The target was a homing endonuclease LAGLIDADG domain-containing protein from the Patescibacteria group.

Target sequence, possibly a single domain: MVSADYIVGLTDGEGCFYVNLRPDATPRSKQSAVETHFYLKLRDDHLDLLKEVKEAFGCGAIYYQKERRQNHSPCYRFGINSQKDVQEVLIPFFEEHPLRGPKQVSFLLFKQIAKMVFTKEHLTSEGLEKIRRLKLTMNHRARPVREIRSPGGNVTKP

Starting nanobody, numbered sequentially along the chain: EVQLVESGGGLVQAGGSLRLSCAASGRTDIINIAGWFRQAPGKERTFVARINLLLGSTYYADSVKGRFTISRDNAKNTVYLQMNSLKPEDTAIYYCAAGRGASSESDYDYWGQGTQVTVSS

The predicted pose of the binder on its target:
């Protein structure tokens, strides 16, 4: 089984803390206007490693991503996507085992947004505006993106 | 097949401390999470604290943060709940639970019989 330190190192290299803002169709829907996700995307020969990460967290899912472009390898993506698992599993883990690289700042901003979503502050105009500003700060610290990409697109590679 | 046995409950004055223990036996290799729940008289059972048995990370209900500490001793297959600064509102039957999930009550497949904690004013 992978250790906590191994997961921290893997996340420093390959992890992504992702916030997605989209129009909220219904304020009382389970579907949130603000989504918080954690991703690890690795080449398809790393499936067993992602299974160990999933088992260690006790939550999340692994998705196969077949690449159709020339010279792009297929990948598997481990994701922690539910607000409950992000708040109750993911965030406490990295609070106790801090990242060592520049993604620590990304994590802290992600954590702030995730706690606002969990307490439903995102359902107010003031809360949503604060989340928008925090996300802009996260994107400014991440590498520039020419266009909107799918979740987990331009994470740091090993 | 996992068996859980709680101990350490009792009567204590407000402001006092207790330490609960949860000893696991049987196929303990199939559990990744352990936690504590409590049920006050006439109320539904509620979450108190959990610990990831592999990673060591912890999570607490807001009502107990800063007062309660969950910990583990994997060599003894035992999980502890240190309860400090106890209040009368903490009076309940405390249940140990274990399973393979992470956050949902349905992730806990195995439950102890419970131990009574009573906090007098």
């Amino acid at each position: 089984m992978v250790s906590a330190d191994y997961i921290v190192g893997l996340t420093d290299g390959e992890g992504c803390f992702y916030v997605n803002l989209r129009p909220d169709a219904t304020p009382r829907s389970k579907q949130s206007a603000v989504e918080t996700h954690f991703y690890l995307k690795l080449r398809d020969d790393h499936l067993d490693l992602l299974k160990e990460v999933k088992e260690a967290f006790g939550c999340g899912a692994i998705y196969y991503q077949k690449e159709r472009r020339q010279n792009h390898s297929p990948c598997y993506r481990f994701g922690i996507n539910s607000q409950k698992d992000v708040q109750e599993v993911l965030i406490p883990f990295f609070e106790e085992h801090p990242l060592r690289g520049p993604k620590q700042v990304s994590f802290l901003l992600f954590k702030q947004i995730a706690k606002m979503v969990f307490t439903k502050e995102h359902l107010t105009s003031e809360g949503l505006e604060k989340i928008r500003r925090l996300k802009l700060t996260m994107n400014h610290r991440a590498r520039p993106v020419r266009e909107i990409r799918s979740p987990g697109g331009n994470v740091t590679k090993p | 097949e996992v068996q859980l046995v709680e101990s350490g409950g009792g009567l204590v004055q407000a402001g006092g401390s207790l330490r609960l223990s949860c000893a696991a036996s049987g196929r303990t290799d199939i559990i990744n999470i352990a936690g504590w729940f409590r049920q006050a008289p006439g109320k539904e059972r509620t979450f108190v604290a959990r610990i990831n048995l592999l990673l060591g990370s912890t999570y607490y209900a807001d009502s107990v943060k800063g007062r309660f500490t969950i910990s583990r001793d994997n060599a003894k297959n035992t999980v502890y709940l240190q309860m400090n600064s106890l209040k009368p509102e903490d009076t309940a039957i405390y249940y140990c639970a274990a399973g393979r999930g992470a956050s949902s009550e349905s992730d806990y497949d195995y439950w102890g019989q419970g131990t009574q904690v009573t906090v007098s004013s």

All structures and outcomes here were computed, and none was confirmed by experiment.

The first design carried G56S in the nanobody's CDR2, and the predicted verdict was strongly destabilizing for binding. G56 had only grazed target E96, and with serine no reliable pose emerged. So faint a contact does not explain the loss. The starting sequence remained the best design so far.

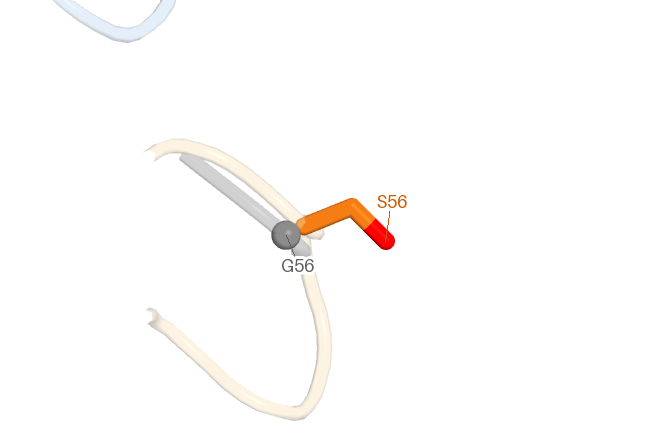
G56S, with no target residue near enough to draw; close-ups show old side chains in gray, new ones in orange and target residues in blue. These views use one predicted model apiece and draw its polar contacts as dashes; only those that persist from model to model count as bonds in the text.

According to the model, L54Q and Y59F together, both in CDR2, greatly increased binding. Glutamine kept leucine's packing against target M1 and A56, and its amide added a hydrogen bond to the backbone of target V2. F59 rested against target E88 as tyrosine had, while nanobody N32 gained a hydrogen bond to the backbone of target A56. This design alone could not divide the credit, and both mutations were carried forward.

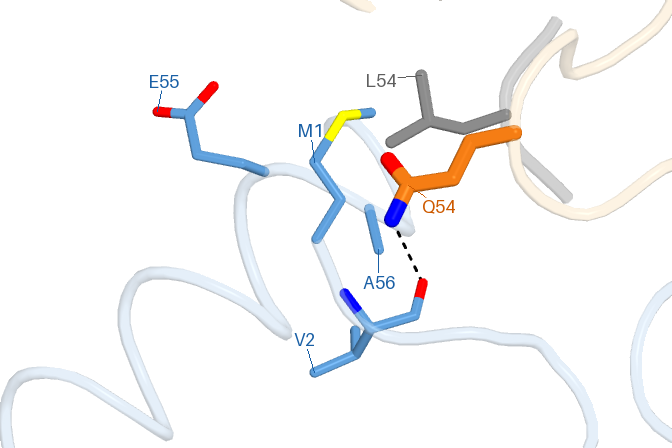
L54Q beside target M1, V2, E55 and A56.

When G56S was made on this new background, predicted affinity stayed about the same. Serine, like glycine, only brushed target E96, and it was not kept. The contacts do not show why it was now tolerated, but a mutation's predicted effect can evidently depend on the surrounding sequence.

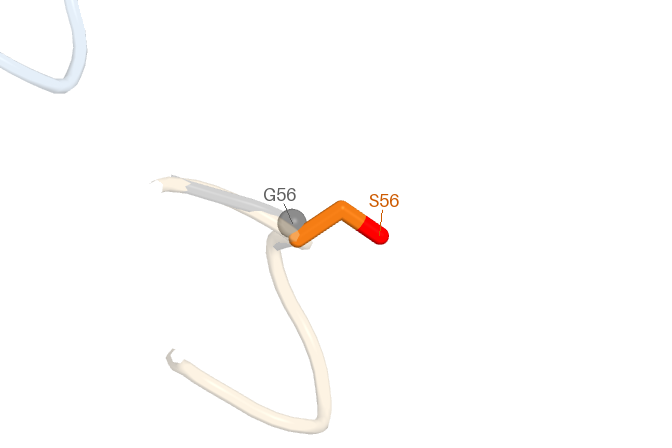
G56S, with no target residue within drawing distance.

For R50K in CDR2, the computed verdict was stabilizing. Arginine had formed a salt bridge with target E88 while lying near the like charge of target K84. Lysine kept both relationships and also packed against E88, although nanobody S103 lost a backbone hydrogen bond to K84. The slimmer charged group may have fitted E88 more snugly. This became the best design so far.

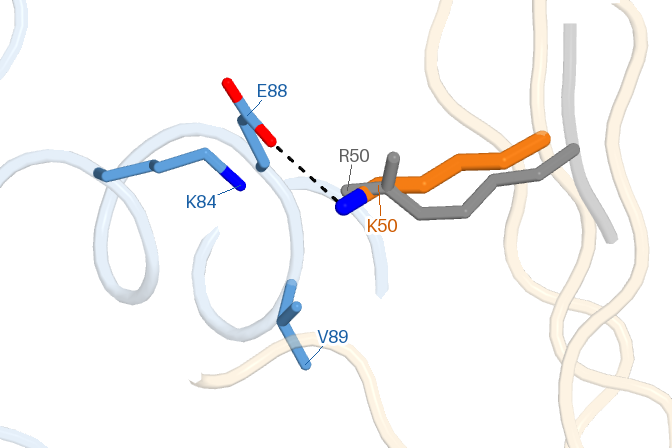
R50K with target K84, E88 and V89.

In the model, the CDR3 pair A102G and D107R left binding essentially unaffected. Position 102 kept its hydrogen bond to target G58, which joins two backbones and needs no side chain. Position 107 merely traded a glancing contact with target K84 for one with G58. Nanobody S103 gained contacts with target K84, D85 and E88, while K50 stopped packing on E88. Neither mutation was kept.

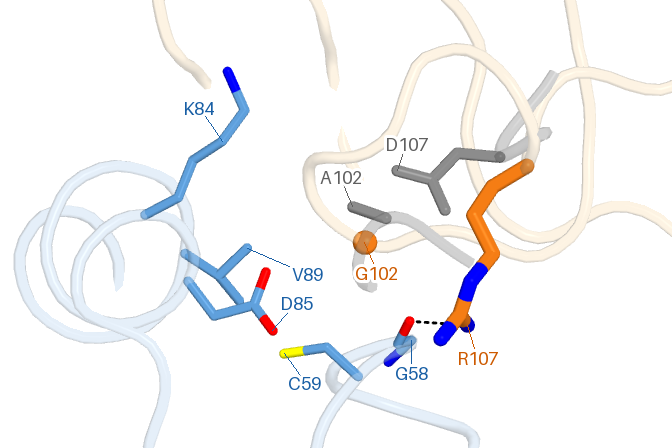
A102G and D107R with target G58, C59, K84, D85 and V89.

Predicted affinity fell sharply with L55P in CDR2. Leucine had nestled among target A4, I7, A56, F57 and F93, a hydrophobic patch on the helices, while its backbone hydrogen-bonded to target H97. The proline design could not be docked with confidence and was dropped. Proline has less reach and constrains the backbone, so it probably disturbed both packing and loop shape.

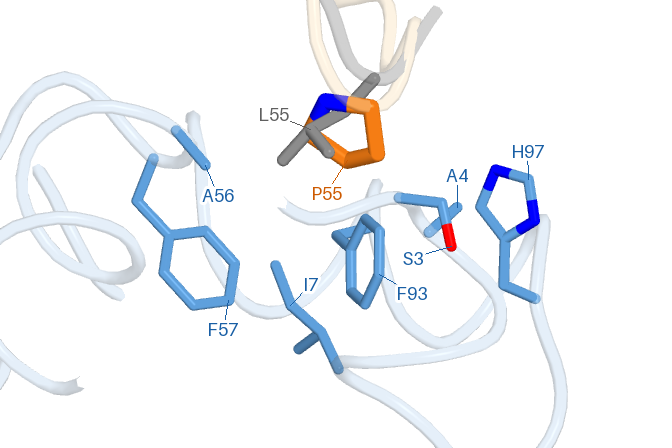
L55P laid onto the earlier pose, with target S3, A4, I7, A56, F57, F93 and H97.

The next design, R100Y in CDR3, was predicted to destabilize binding and was set aside. R100 had formed a salt bridge with target E55 in the starting design, but by now only skimmed E55 and G58. Tyrosine packed against E55, yet nanobody N32 lost its hydrogen bond to target A56, and K50 its packing on target E88. Those distant losses may have outweighed the local gain.

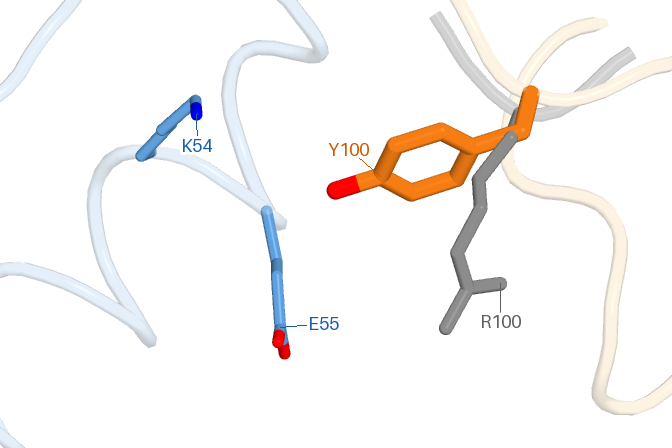
R100Y near target K54 and E55.

According to the model, S57F in CDR2 greatly decreased binding. The small serine had sat against target F93, and with phenylalanine there was no trustworthy pose. An aromatic neighbor might seem to invite another ring, but there was probably too little room. Serine stayed.

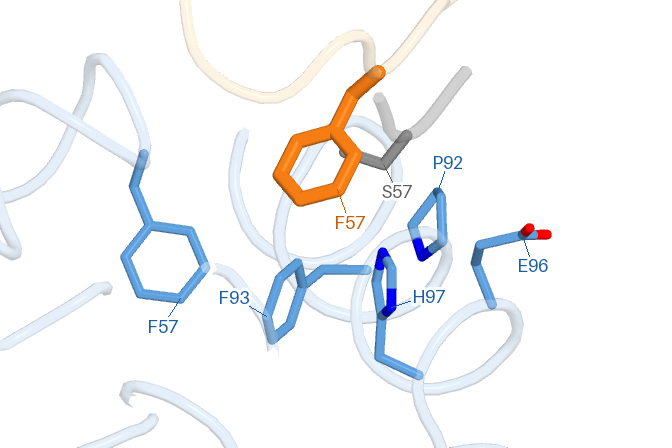
Nanobody S57F with target F57, P92, F93, E96 and H97.

With L55S, predicted affinity dropped steeply, and no dependable pose was found. A short, polar serine cannot cover the patch around target I7, F57 and F93 as leucine did. Since serine lacks proline's backbone constraints, this suggested that the hydrophobic side chain itself mattered. Leucine was retained.

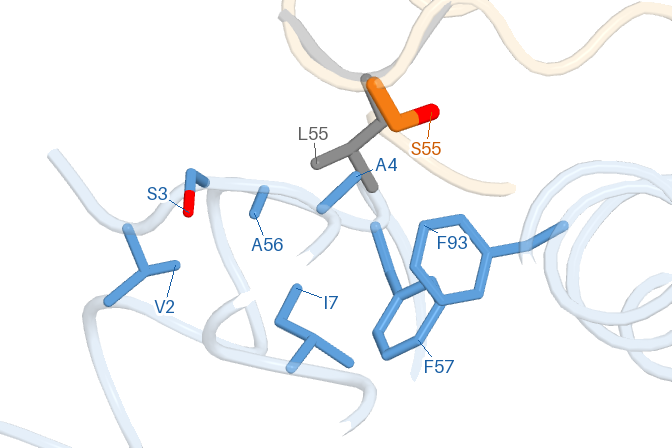
L55S laid onto the earlier pose, with target V2, S3, A4, I7, A56, F57 and F93.

The computed verdict on S57A with F59K was strongly destabilizing. Nanobody S57 had packed on target F93 and F59 on target E88, and the double mutant had no credible pose. Lysine could in principle pair with E88, but may have been a poor substitute for a broad ring. The loss of the serine hydroxyl could also have contributed, and both mutations were discarded.

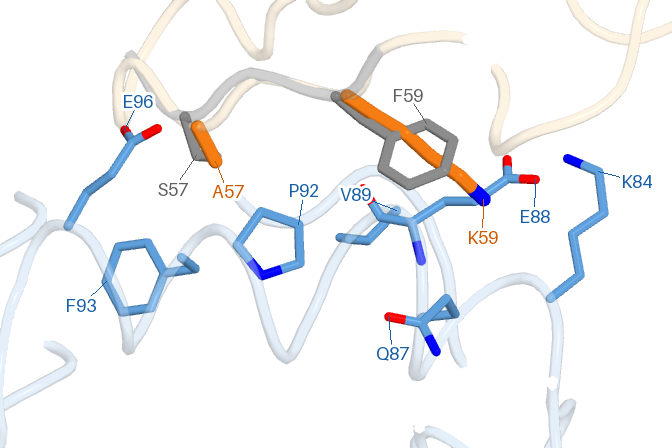
S57A and F59K laid onto the earlier pose, with target K84, Q87, E88, V89, P92, F93 and E96.

A102E decreased binding in the model and was not kept. The backbone hydrogen bond from position 102 to target G58 disappeared, leaving glutamate in only faint contact with target K54 and G58. Nanobody L55 also lost its bond to target H97. The longer, charged side chain may have shifted the loop without gaining a salt bridge in return.

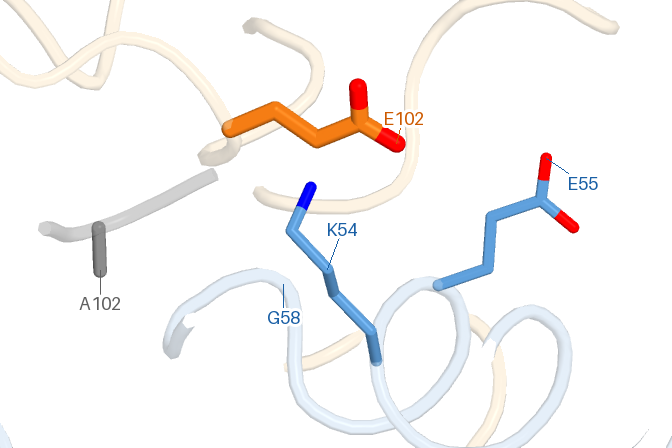
A102E with target K54, E55 and G58, the old binder laid onto the new pose.

Predicted affinity went down with the reversion Q54L. Leucine still packed on target M1 and A56 but could not hydrogen-bond to target V2, and the bonds from nanobody N32 to target A56 and from L55 to target H97 vanished too. This isolated a benefit of glutamine, which probably helped seat its neighbors, and Q54 stayed.

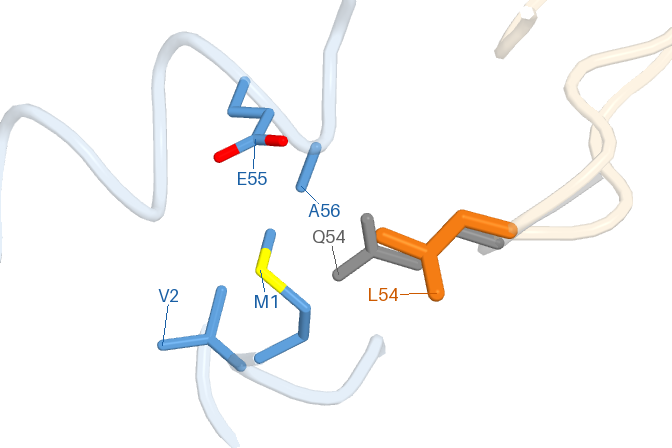
Q54L beside target M1, V2, E55 and A56.

S103I in CDR3 was predicted to be destabilizing and was dropped. Serine had lightly touched target G58, C59 and D85, whereas isoleucine made no consistent contact. A small polar group probably suited the neighborhood of the acidic D85 better than a branched hydrocarbon.

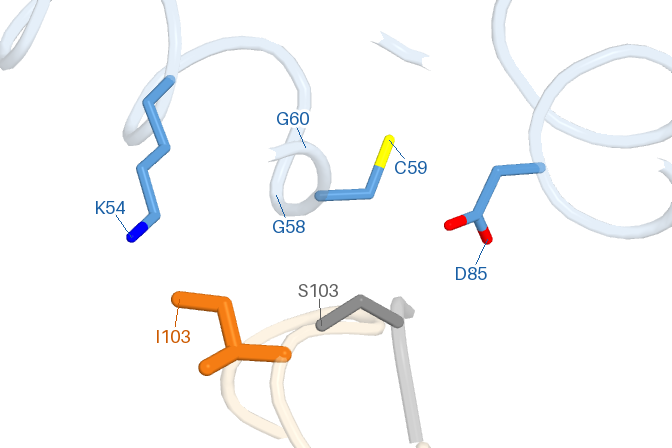
S103I with target K54, G58, C59, G60 and D85.

According to the model, S57T left binding about unchanged. Threonine kept the packing on target F93 and also reached target P92. The position thus had room for an extra methyl group, but the added contact brought no clear benefit, so serine remained.

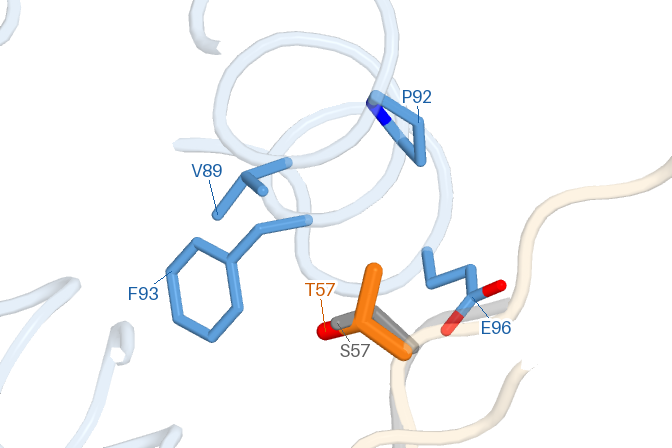
S57T with target V89, P92, F93 and E96.

Predicted affinity declined for G101N with A102Y in CDR3. Asparagine packed on target G58, which glycine had barely reached, and tyrosine kept the backbone bond to G58 while adding packing on target V89. These richer contacts do not explain the decline, which could not be assigned to either mutation. Neither was kept.

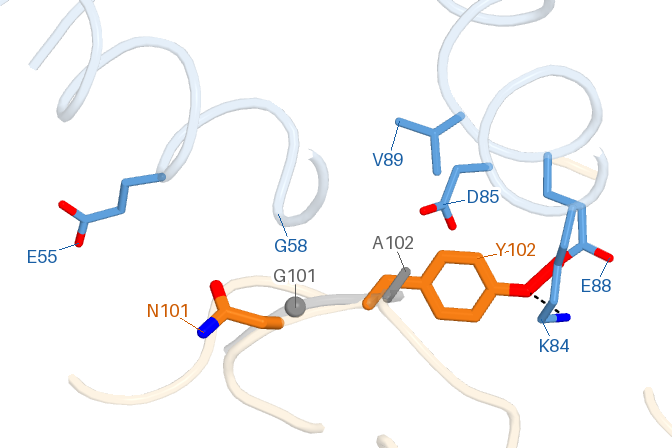
G101N and A102Y with target E55, G58, K84, D85, E88 and V89.

For F59N with D107Y, the predicted verdict was strongly destabilizing, and the nanobody could not be placed reliably. F59 had packed against target E88, whereas D107 had hardly touched target K84. Losing the ring seemed the likelier cause, echoing the design containing F59K, but neither change at position 59 was tested alone. The pair was discarded.

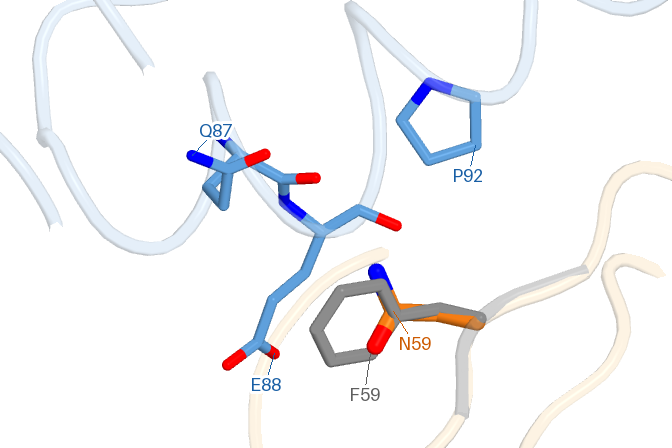
F59N laid onto the earlier pose, with target Q87, E88 and P92.

D109A in CDR3 increased binding in the model and became the best design so far. Neither aspartate nor alanine made lasting contact with the target, so direct contacts offer no explanation. An indirect effect on loop shape or overall charge was possible.

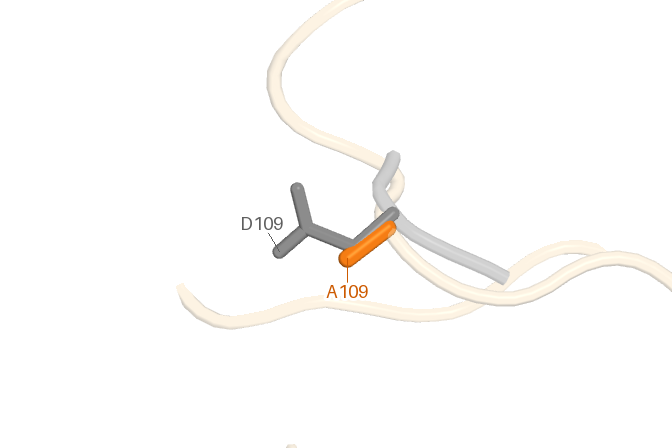
D109A, with no target residue near enough to draw.

When L55S was made on this background, predicted affinity again fell sharply. Leucine had still held the hydrophobic patch and its backbone bond to target H97, while serine gave no convincing pose. The gain from D109A did not make leucine dispensable, and it stayed.

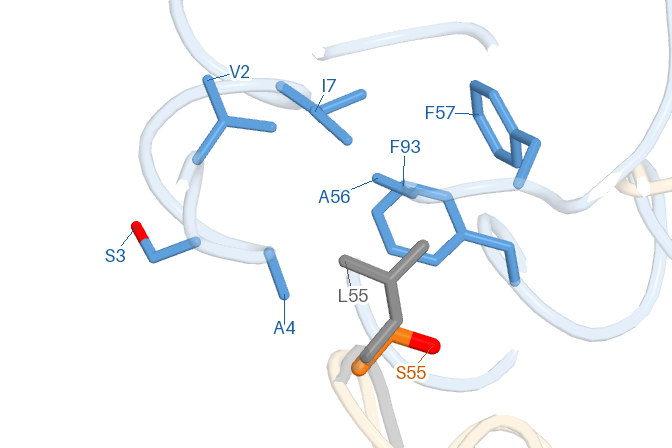
L55S laid onto the preceding pose, with target V2, S3, A4, I7, A56, F57 and F93.

The best design overall combined R50K, L54Q, Y59F and D109A. It had a confidently modelled interface and was predicted to bind far better than the start.

Final sequence: EVQLVESGGGLVQAGGSLRLSCAASGRTDIINIAGWFRQAPGKERTFVAKINLQLGSTFYADSVKGRFTISRDNAKNTVYLQMNSLKPEDTAIYYCAAGRGASSESDYAYWGQGTQVTVSS

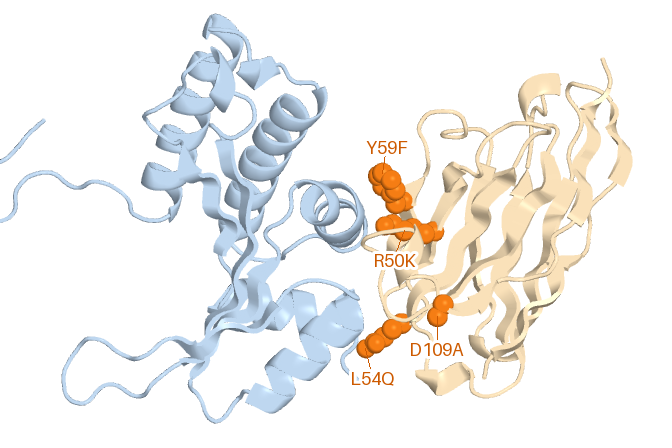
The final complex, with the target in pale blue, the nanobody in pale orange and side chains that differ from the start as orange spheres.

The predictions favored an interface carried mainly by CDR2. At its center, nanobody position 55 needed a hydrophobic side chain, here leucine, against target A4, I7, A56, F57 and F93. Around it, the model preferred glutamine at 54 to reach the backbone of target V2, a small serine or threonine at 57 against target F93, and lysine at 50 to pair with target E88. An aromatic ring at 59 also appeared useful against E88, though that evidence came from paired mutations. Nanobody N32 and N52 supplied hydrogen bonds to the target backbone around A56, as T58 did to target E96 and S103 to target D85, and alanine was favored over aspartate at 109.

The predictions argued against proline or serine at 55, a bulky ring at 57 and probably the loss of the ring at 59, while serine at 56 offered no gain and depended on its background. In CDR3, they favored keeping R100 and the small residues at 101 to 103, where larger replacements did not help even when they added contacts.